Shaping a nanobody against 4-oxalocrotonate tautomerase

How does a protein grip a surface where greasy side chains, bare backbone and charged groups lie side by side? Covering the nonpolar parts is favorable, but each polar group taken out of water needs a new partner. That is the problem a nanobody faces at this site on bacterial 4-oxalocrotonate tautomerase. The structures and binding changes we follow are computational predictions, not observations.

Here is the target: MATVIVLANTSLNEAHKKRFVEEIGTAVTESLQLPPQLKSITLQEFPRSNSTPKDYEEITFFVYTAPGKPVEAKRALVRNIQLTAERVLAGVNVKTIVIIKEHGDENVGVGGQLRLDQVQA

And here is the starting nanobody: QVQLVESGGGVVQPGRSLRLSCAASGFIFSDDIDGWYRQAPGKQRELVAYIPLDTGTARYADSVKGRFTISRDNSKNTMYLQMNSLKPEDTAVYYCARILVPVSDYIYWGQGTQVTVSS

Predicted structure:
């Protein structure tokens, strides 16, 4: 899975939230050249009182992915996330912050077992 | 470990066909995805076709839809890419891949096979 945690000061209605999550998922999997079923997007919204005030809408994306993605794919990722946020949040001055975290199989557990142990069996 | 070995690349004229094979050895998870990627000179490696092991429902990039067919022979643990109506823009190194699912998006790669389409 390309797992993404999104932190935002938004009050989008349910339809806009669904669209945002879906389109971010598409941007992530297409930029990383992954099948679309590998997307895993979670949006956490919070009130503006819970964040530093800014003159723009800041949205932070923590993108967790396996190692081996080339820098050019990461360039596409950060650019496409910004473009998608601008399109979905039309009329909002949005700035996306993308933090990419790579994790090896020794740092991923599924069902109580490390991926390292599953791939070596 | 998972090991992947491609074969079937070569030089062909436009309009011709090639069939790539990918022999896999090692473990198999029922929800993994087998795929073919390609990388043209100076370009990003791109996903061309894939087939999830659990559903068997093939999917394709728009640039190859209708011309390429991915399939598996489960008894041989071998995946194929049938490439018809080849065009010069299909020239690339083709890699077979096993994509791990769920949580991890780690990809096991073959060493690649060159496909060159030229007159």
């Amino acid at each position: 899975m390309a797992t993404v945690i999104v932190l935002a000061n938004t009050s989008l209605n349910e339809a806009h939230k669904k669209r945002f999550v879906e389109e971010i998922g598409t941007a992530v999997t297409e930029s990383l050249q992954l099948p679309p079923q590998l997307k895993s997007i979670t949006l956490q919204e919070f009130p503006r009182s819970n964040s530093t005030p800014k003159d723009y809408e800041e949205i932070t994306f923590f993108v967790y992915t396996a190692p081996g993605k080339p820098v050019e794919a990461k360039r596409a990722l950060v650019r496409n996330i910004q473009l998608t946020a601008e399109r979905v949040l039309a009329g909002v001055n949005v700035k996306t912050i993308v933090i990419i975290k790579e994790h090896g199989d020794e740092n991923v557990g599924v069902g109580g077992q490390l991926r390292l142990d599953q791939v070596q069996a | 470990q998972v090991q992947l070995v491609e074969s079937g690349g070569g030089v062909v004229q436009p309009g011709r066909s090639l069939r790539l094979s990918c022999a896999a050895s090692g473990f198999i998870f029922s929800d993994d995805i087998d795929g073919w990627y390609r990388q043209a000179p100076g370009k990003q490696r791109e996903l061309v076709a894939y087939i999830p092991l659990d559903t068997g429902t093939a999917r394709y990039a728009d640039s190859v839809k209708g011309r390429f067919t991915i399939s598996r022979d489960n008894s041989k643990n071998t995946m194929y890419l049938q490439m018809n109506s080849l065009k010069p823009e299909d020239t690339a190194v083709y890699y077979c891949a096993r994509i791990l699912v769920p949580v991890s998006d780690y990809i096991y790669w073959g060493q690649g096979t060159q496909v060159t389409v030229s007159s």

Numbering runs sequentially along each chain, not by an antibody scheme. The binder covers the target's Gln33 to Leu38, while its third variable loop, CDR3, runs alongside target Met1. Every replacement is in the binder, and each design is compared with its parent, the best design so far.

We begin in CDR3, with isoleucine in place of Val103 and leucine in place of Ile107. Val103 makes a backbone hydrogen bond with target Met1 and rests on target Val108 and Val110, while Ile107 grazes target Leu34. The design ranks worse and is dropped. No reliable pose emerges to explain why.

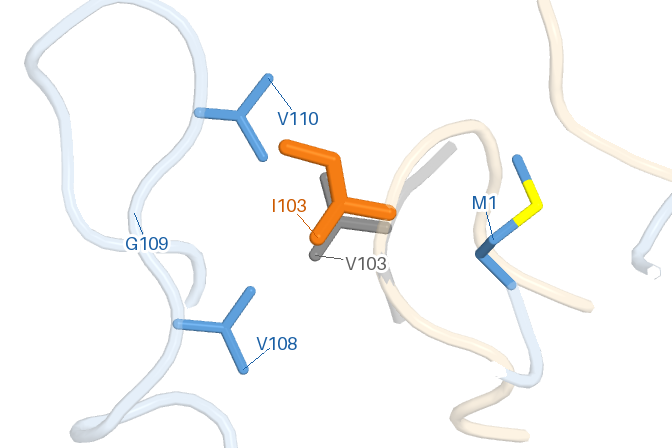
Isoleucine (orange) in place of Val103 (gray), with target Met1, Val108 and Val110 (blue). Dashes in these pictures mark polar contacts in a single prediction; the discussion ignores those that don't recur across predictions.

Next come leucine in place of Tyr50, in CDR2, and isoleucine in place of Pro102. The tyrosine lies against target Pro35 and Pro36, and the binder's proline bonds backbone to backbone with target Met1. This pair is predicted to impair binding greatly. The complex is uncertain, though aromatic rings suit proline surfaces, so losing one may contribute.

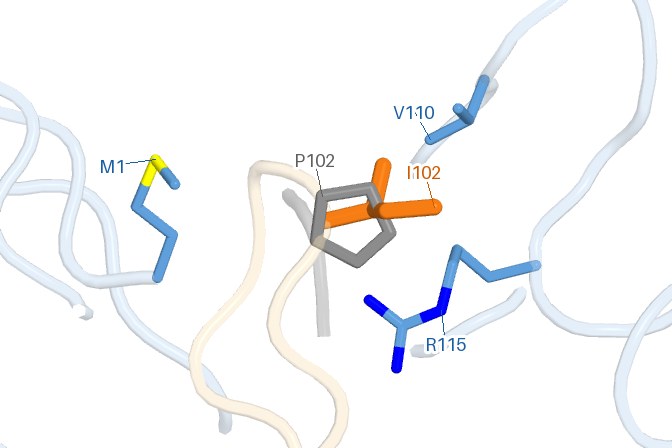
Isoleucine in place of Pro102, near target Met1, Val110 and Arg115.

Now take tryptophan in place of Leu100 and isoleucine in place of Asp105. Leu100 only brushes the target, whereas the aspartate hydrogen-bonds to target Thr65 and the Ala66 backbone and forms a salt bridge with Lys69. This is a far poorer predicted binder, with no dependable pose. Isoleucine's side chain cannot make those polar bonds, a plausible cause, although the tryptophan may also matter.

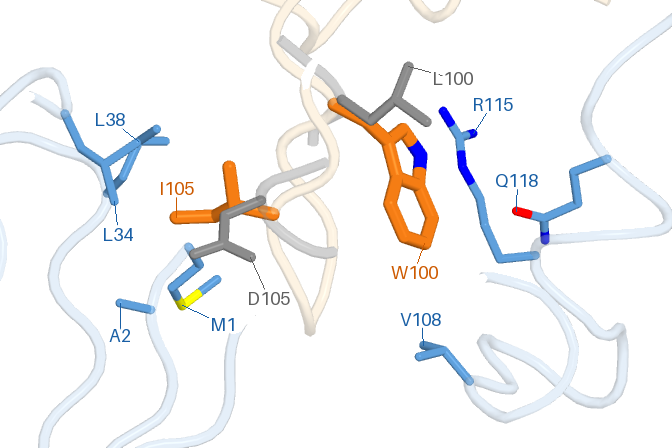
Tryptophan in place of Leu100 and isoleucine in place of Asp105, with target Met1, Leu34 and Arg115.

Consider alanine in place of Val103, the residue resting on target Val108 and Val110. It is predicted to improve binding, and this design becomes the parent. Alanine makes little contact itself, but binder Val101 gains a backbone bond to target Met1, and binder Pro102 meets target Val110. A smaller side chain may let the loop settle more comfortably.

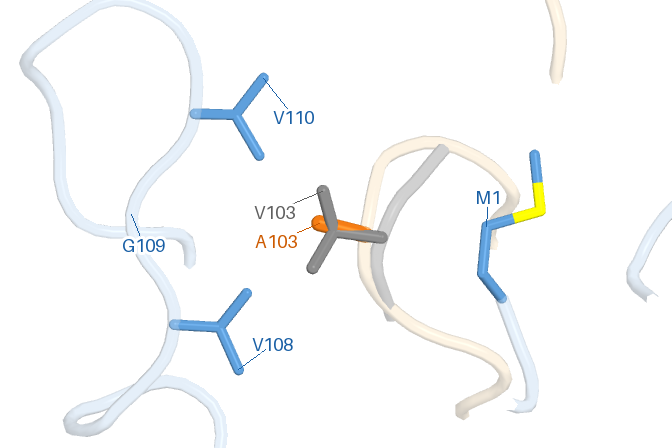
Alanine in place of Val103, beside target Met1, Val108 and Val110.

We then have tyrosine in place of Ile33, in CDR1, and asparagine in place of Leu100. The isoleucine sits on target Pro35 and Gln37, the leucine on target Arg115. The design ranks far worse. Tyr33 touches target Leu38 instead, and Asn100 hydrogen-bonds to Arg115. Perhaps that bond cannot repay the lost nonpolar fit, but the two effects are inseparable here.

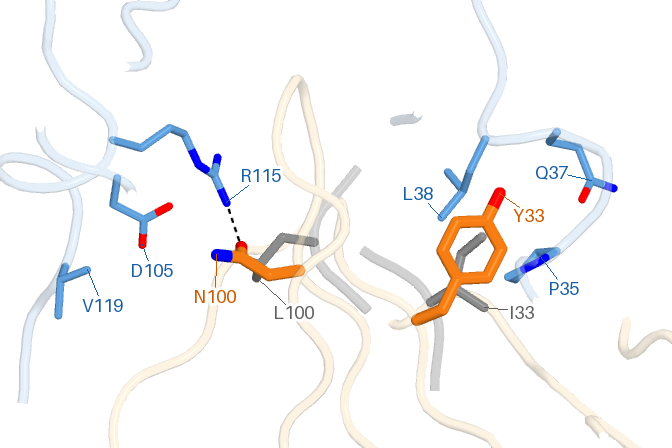
Tyrosine in place of Ile33 and asparagine in place of Leu100, with target Pro35, Leu38 and Arg115.

What about aspartate in place of Ser30 and threonine in place of Pro102? Ser30, in CDR1, has no lasting target contact, and Pro102 leans on target Val110. The result is a better predicted binder, so both are kept. Thr102 retains Val110 and adds a hydrogen bond from its backbone to target Arg115, perhaps because the loop is freed from proline's constraint. Asp30 finds no steady partner, but could contribute indirectly.

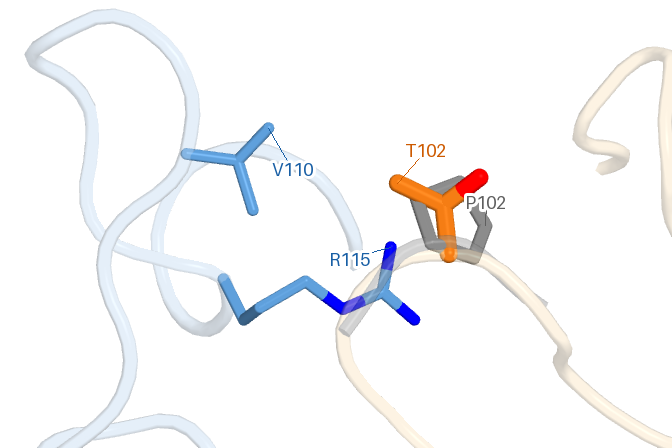
Threonine in place of Pro102, beside target Val110 and Arg115.

The next design has tyrosine in place of Leu100 and arginine in place of Tyr106. The leucine now skims target Leu38 and Arg115, and Tyr106 rests on target Ala66. It ranks better, and both replacements carry forward. Tyr100 lies against target Arg115 and Val119. Arg106 keeps Ala66 and forms a salt bridge with the target's own Asp105, which also gains a hydrogen bond from binder Tyr108. Charge pairing, broader packing or both could be responsible.

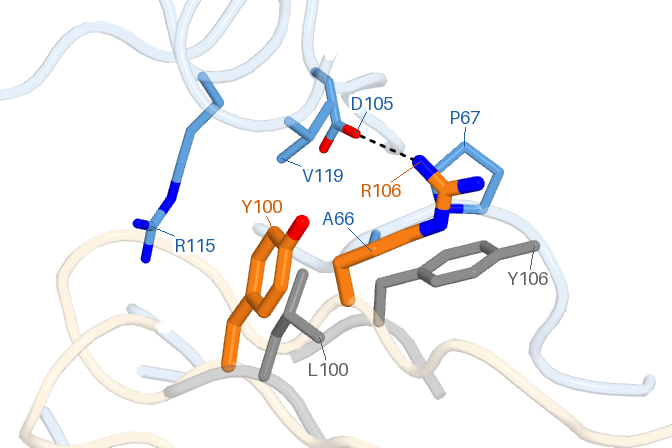
Tyrosine in place of Leu100 and arginine in place of Tyr106, with target Ala66, Asp105, Arg115 and Val119.

Now we have proline in place of Tyr100, which contacts target Arg115 and Val119, and valine in place of Ala103, which grazes target Met1, Val108 and Val110. Together they are predicted to impair binding. Val103 presses on Val110, but Pro100 misses Val119, and binder Thr102 loses its bond to Arg115. This agrees with the earlier preference for alanine, though proline may also distort the loop.

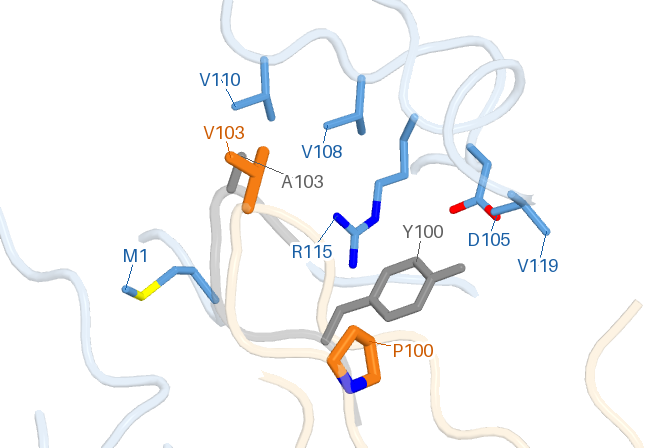
Proline in place of Tyr100 and valine in place of Ala103, with target Val110, Arg115 and Val119.

Take methionine in place of Phe27, in CDR1, and tyrosine in place of Arg106. Phe27 hardly reaches target Gln118, while Arg106 pairs with target Asp105. The design is a poorer predicted binder. Met27 stays peripheral, and Tyr106 contacts target Ala66 and Pro67. The missing salt bridge is one likely cost, but methionine may share the blame.

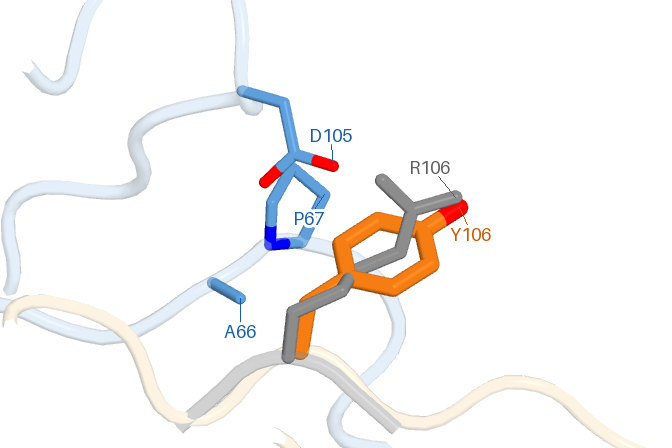
Tyrosine in place of Arg106, near target Ala66, Pro67 and Asp105.

Next are glycine in place of Tyr100 and glutamate in place of Thr102. Between them, the old residues engage target Val110, Arg115 and Val119. This design ranks worse. Glu102 keeps Val110 without the bond to Arg115, Gly100 makes only faint contact, and binder Ile99 leaves target Leu38. Lost contacts or a floppier loop might account for it.

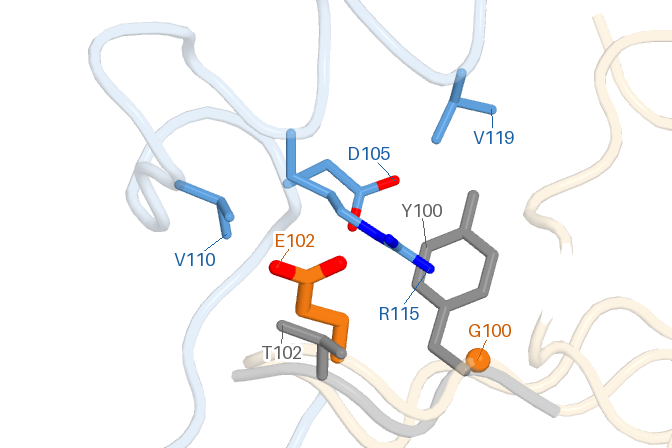
Glycine in place of Tyr100 and glutamate in place of Thr102, with target Val110, Arg115 and Val119.

Consider phenylalanine in place of Ser104, whose backbone bonds to that of target Met1. This is predicted to impair binding severely. The Met1 bond survives, and the ring reaches target Ala66, His103, Gly104, Asp105 and Val108, yet binder Thr102 loses its bond to target Arg115. The added contact probably reflects crowding.

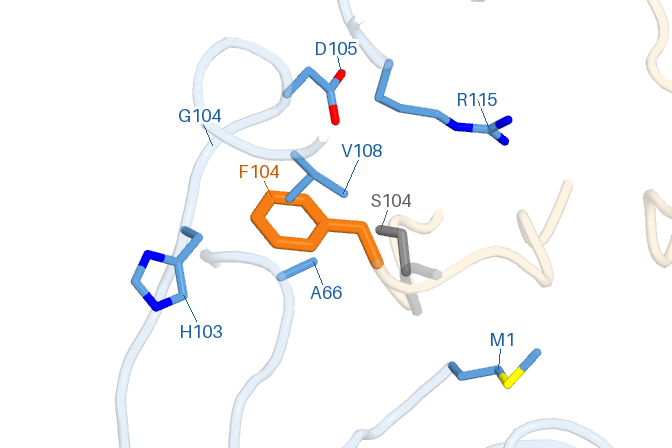
Phenylalanine in place of Ser104, among target Met1, Ala66, His103 and Val108.

What about glutamate in place of the binder's Asp105? The aspartate nestles against target Ala2 and Leu34 while bonding to Thr65, Ala66 and Lys69. The design ranks far worse. Glutamate keeps those polar bonds, but trades Ala2 for target Met1 and Leu38, and binder Phe29 comes off target Arg115 and Gln118. The extra methylene seems to shift how the whole nanobody sits.

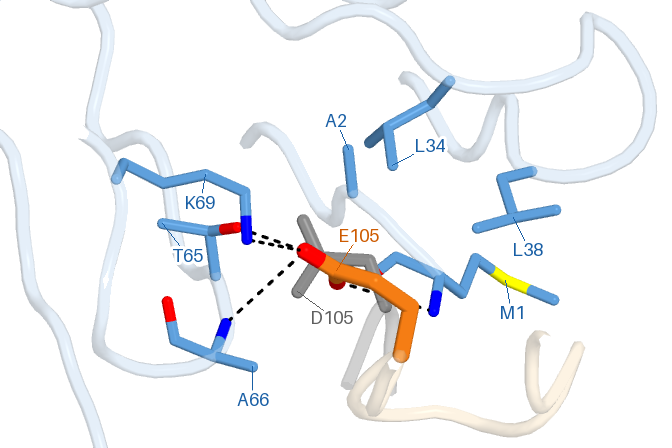
Glutamate in place of binder Asp105, with target Thr65, Ala66 and Lys69.

Then come tyrosine in place of Phe29 and leucine in place of Arg106. Phe29, in CDR1, covers target Arg115 and Gln118, and Arg106 meets target Ala66 and Asp105. We get a much poorer predicted binder. Tyr29 holds only Gln118, and Leu106 only Ala66. Losing the salt bridge and loosening the hold on Arg115 could both contribute.

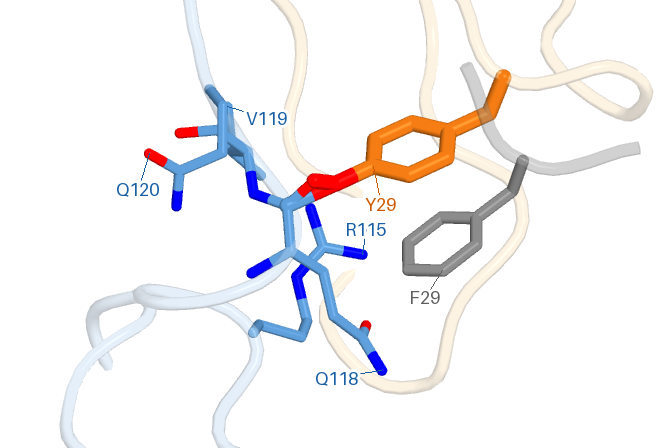
Tyrosine in place of Phe29, near target Arg115 and Gln118.

Now take glutamine in place of Phe27, which lightly touches target Gln118. The replacement is predicted to impair binding. Gln27 is similarly peripheral, but binder Phe29 loses target Arg115, and binder Ile99 loses target Leu38. Phenylalanine may help support the binder's loops, which would also fit the methionine design.

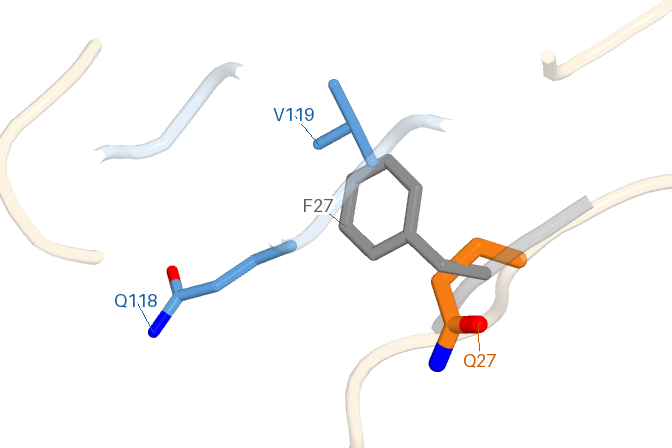
Glutamine in place of Phe27, near target Gln118 and Val119.

Here we have serine in place of Tyr100 and glutamate in place of Thr102, again the residues facing target Val110, Arg115 and Val119. The design ranks about the same, and the parent stays. Ser100 barely reaches the target, and Glu102 keeps Val110 but lacks the Arg115 bond. Only position 100 distinguishes this from the glycine design, and their similar contacts do not explain the gap. Glycine's flexibility may therefore matter more than the missing ring.

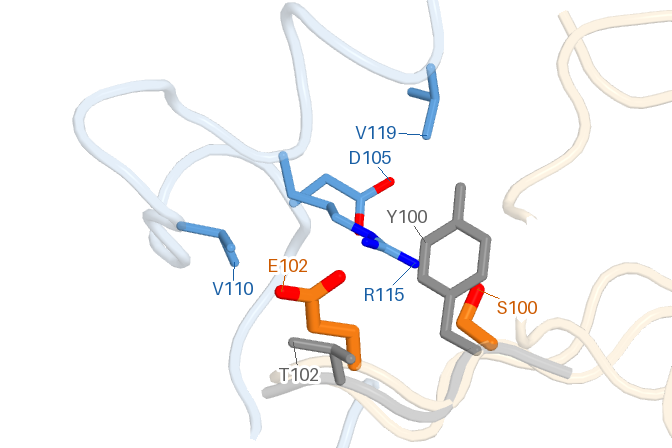
Serine in place of Tyr100 and glutamate in place of Thr102, with target Val110, Arg115 and Val119.

Consider tryptophan in place of the binder's Asp105 and tyrosine in place of Arg106. The old residues form salt bridges with target Lys69 and target Asp105, respectively. This design ranks far worse, and the binder cannot be placed with confidence. Lost charges and added bulk are reasonable suspects.

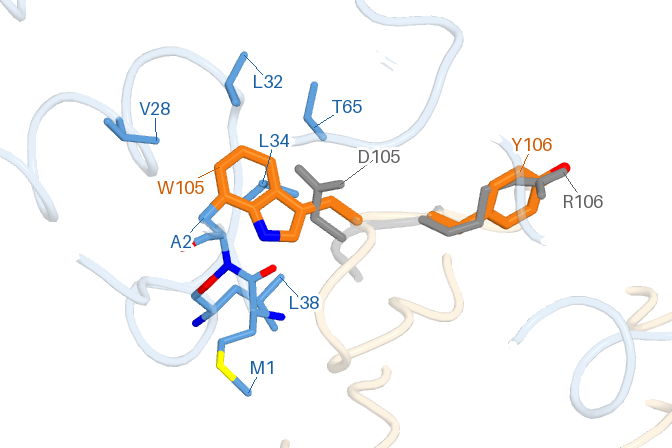
Tryptophan in place of Asp105 and tyrosine in place of Arg106, with target Met1, Leu34 and Thr65.

We turn to leucine in place of Ser104, a backbone partner of target Met1. It gives a poorer predicted binder. Leucine preserves that bond and meets target Tyr64, Thr65, His103 and Val108, while binder Ile107 slips off target Leu34. As with phenylalanine, bulk here appears to displace neighboring contacts.

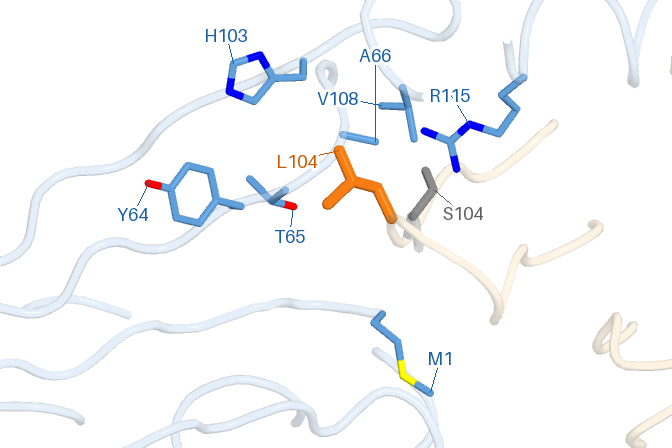
Leucine in place of Ser104, among target Met1, Tyr64, Thr65, His103 and Val108.

The best design overall thus carries aspartate in place of Ser30, tyrosine in place of Leu100, threonine in place of Pro102, alanine in place of Val103 and arginine in place of Tyr106. It ranks far better than the start, and its interface is predicted with confidence.

Here is its sequence: QVQLVESGGGVVQPGRSLRLSCAASGFIFDDDIDGWYRQAPGKQRELVAYIPLDTGTARYADSVKGRFTISRDNSKNTMYLQMNSLKPEDTAVYYCARIYVTASDRIYWGQGTQVTVSS

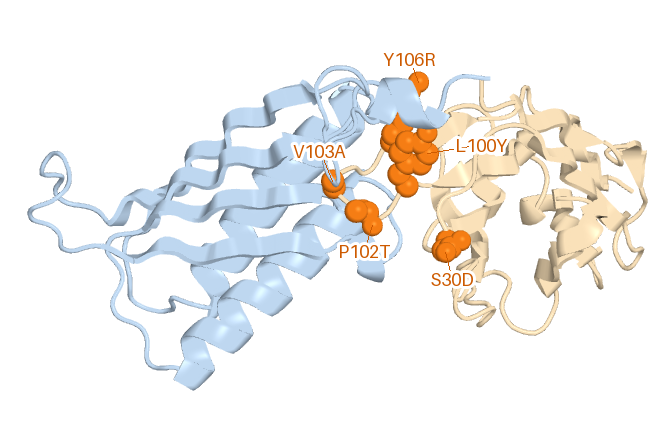
The final complex, with the target pale blue, the binder pale orange and the replaced side chains as orange spheres.

So what does this target want? The predictions favor a CDR3 that bonds to target Met1 through the backbone at binder positions 101 and 104, with small side chains at 103 and 104. They favor aspartate at binder position 105, facing target Thr65, Ala66 and Lys69, where even glutamate fares badly. Binder Arg106, opposite target Asp105, looks useful, as do binder Ile33 and Tyr50 over target Pro35 and binder Phe29 against target Arg115, although that evidence comes from paired replacements.

Binder positions 100 and 102 allow more variety, with tyrosine and threonine ranking about level with serine and glutamate. The predictions argue against glycine at 100, bulk at 104 and giving up binder Phe27, however little it touches. Above all, they favor side chains that leave the loop well seated over ones that simply add contact.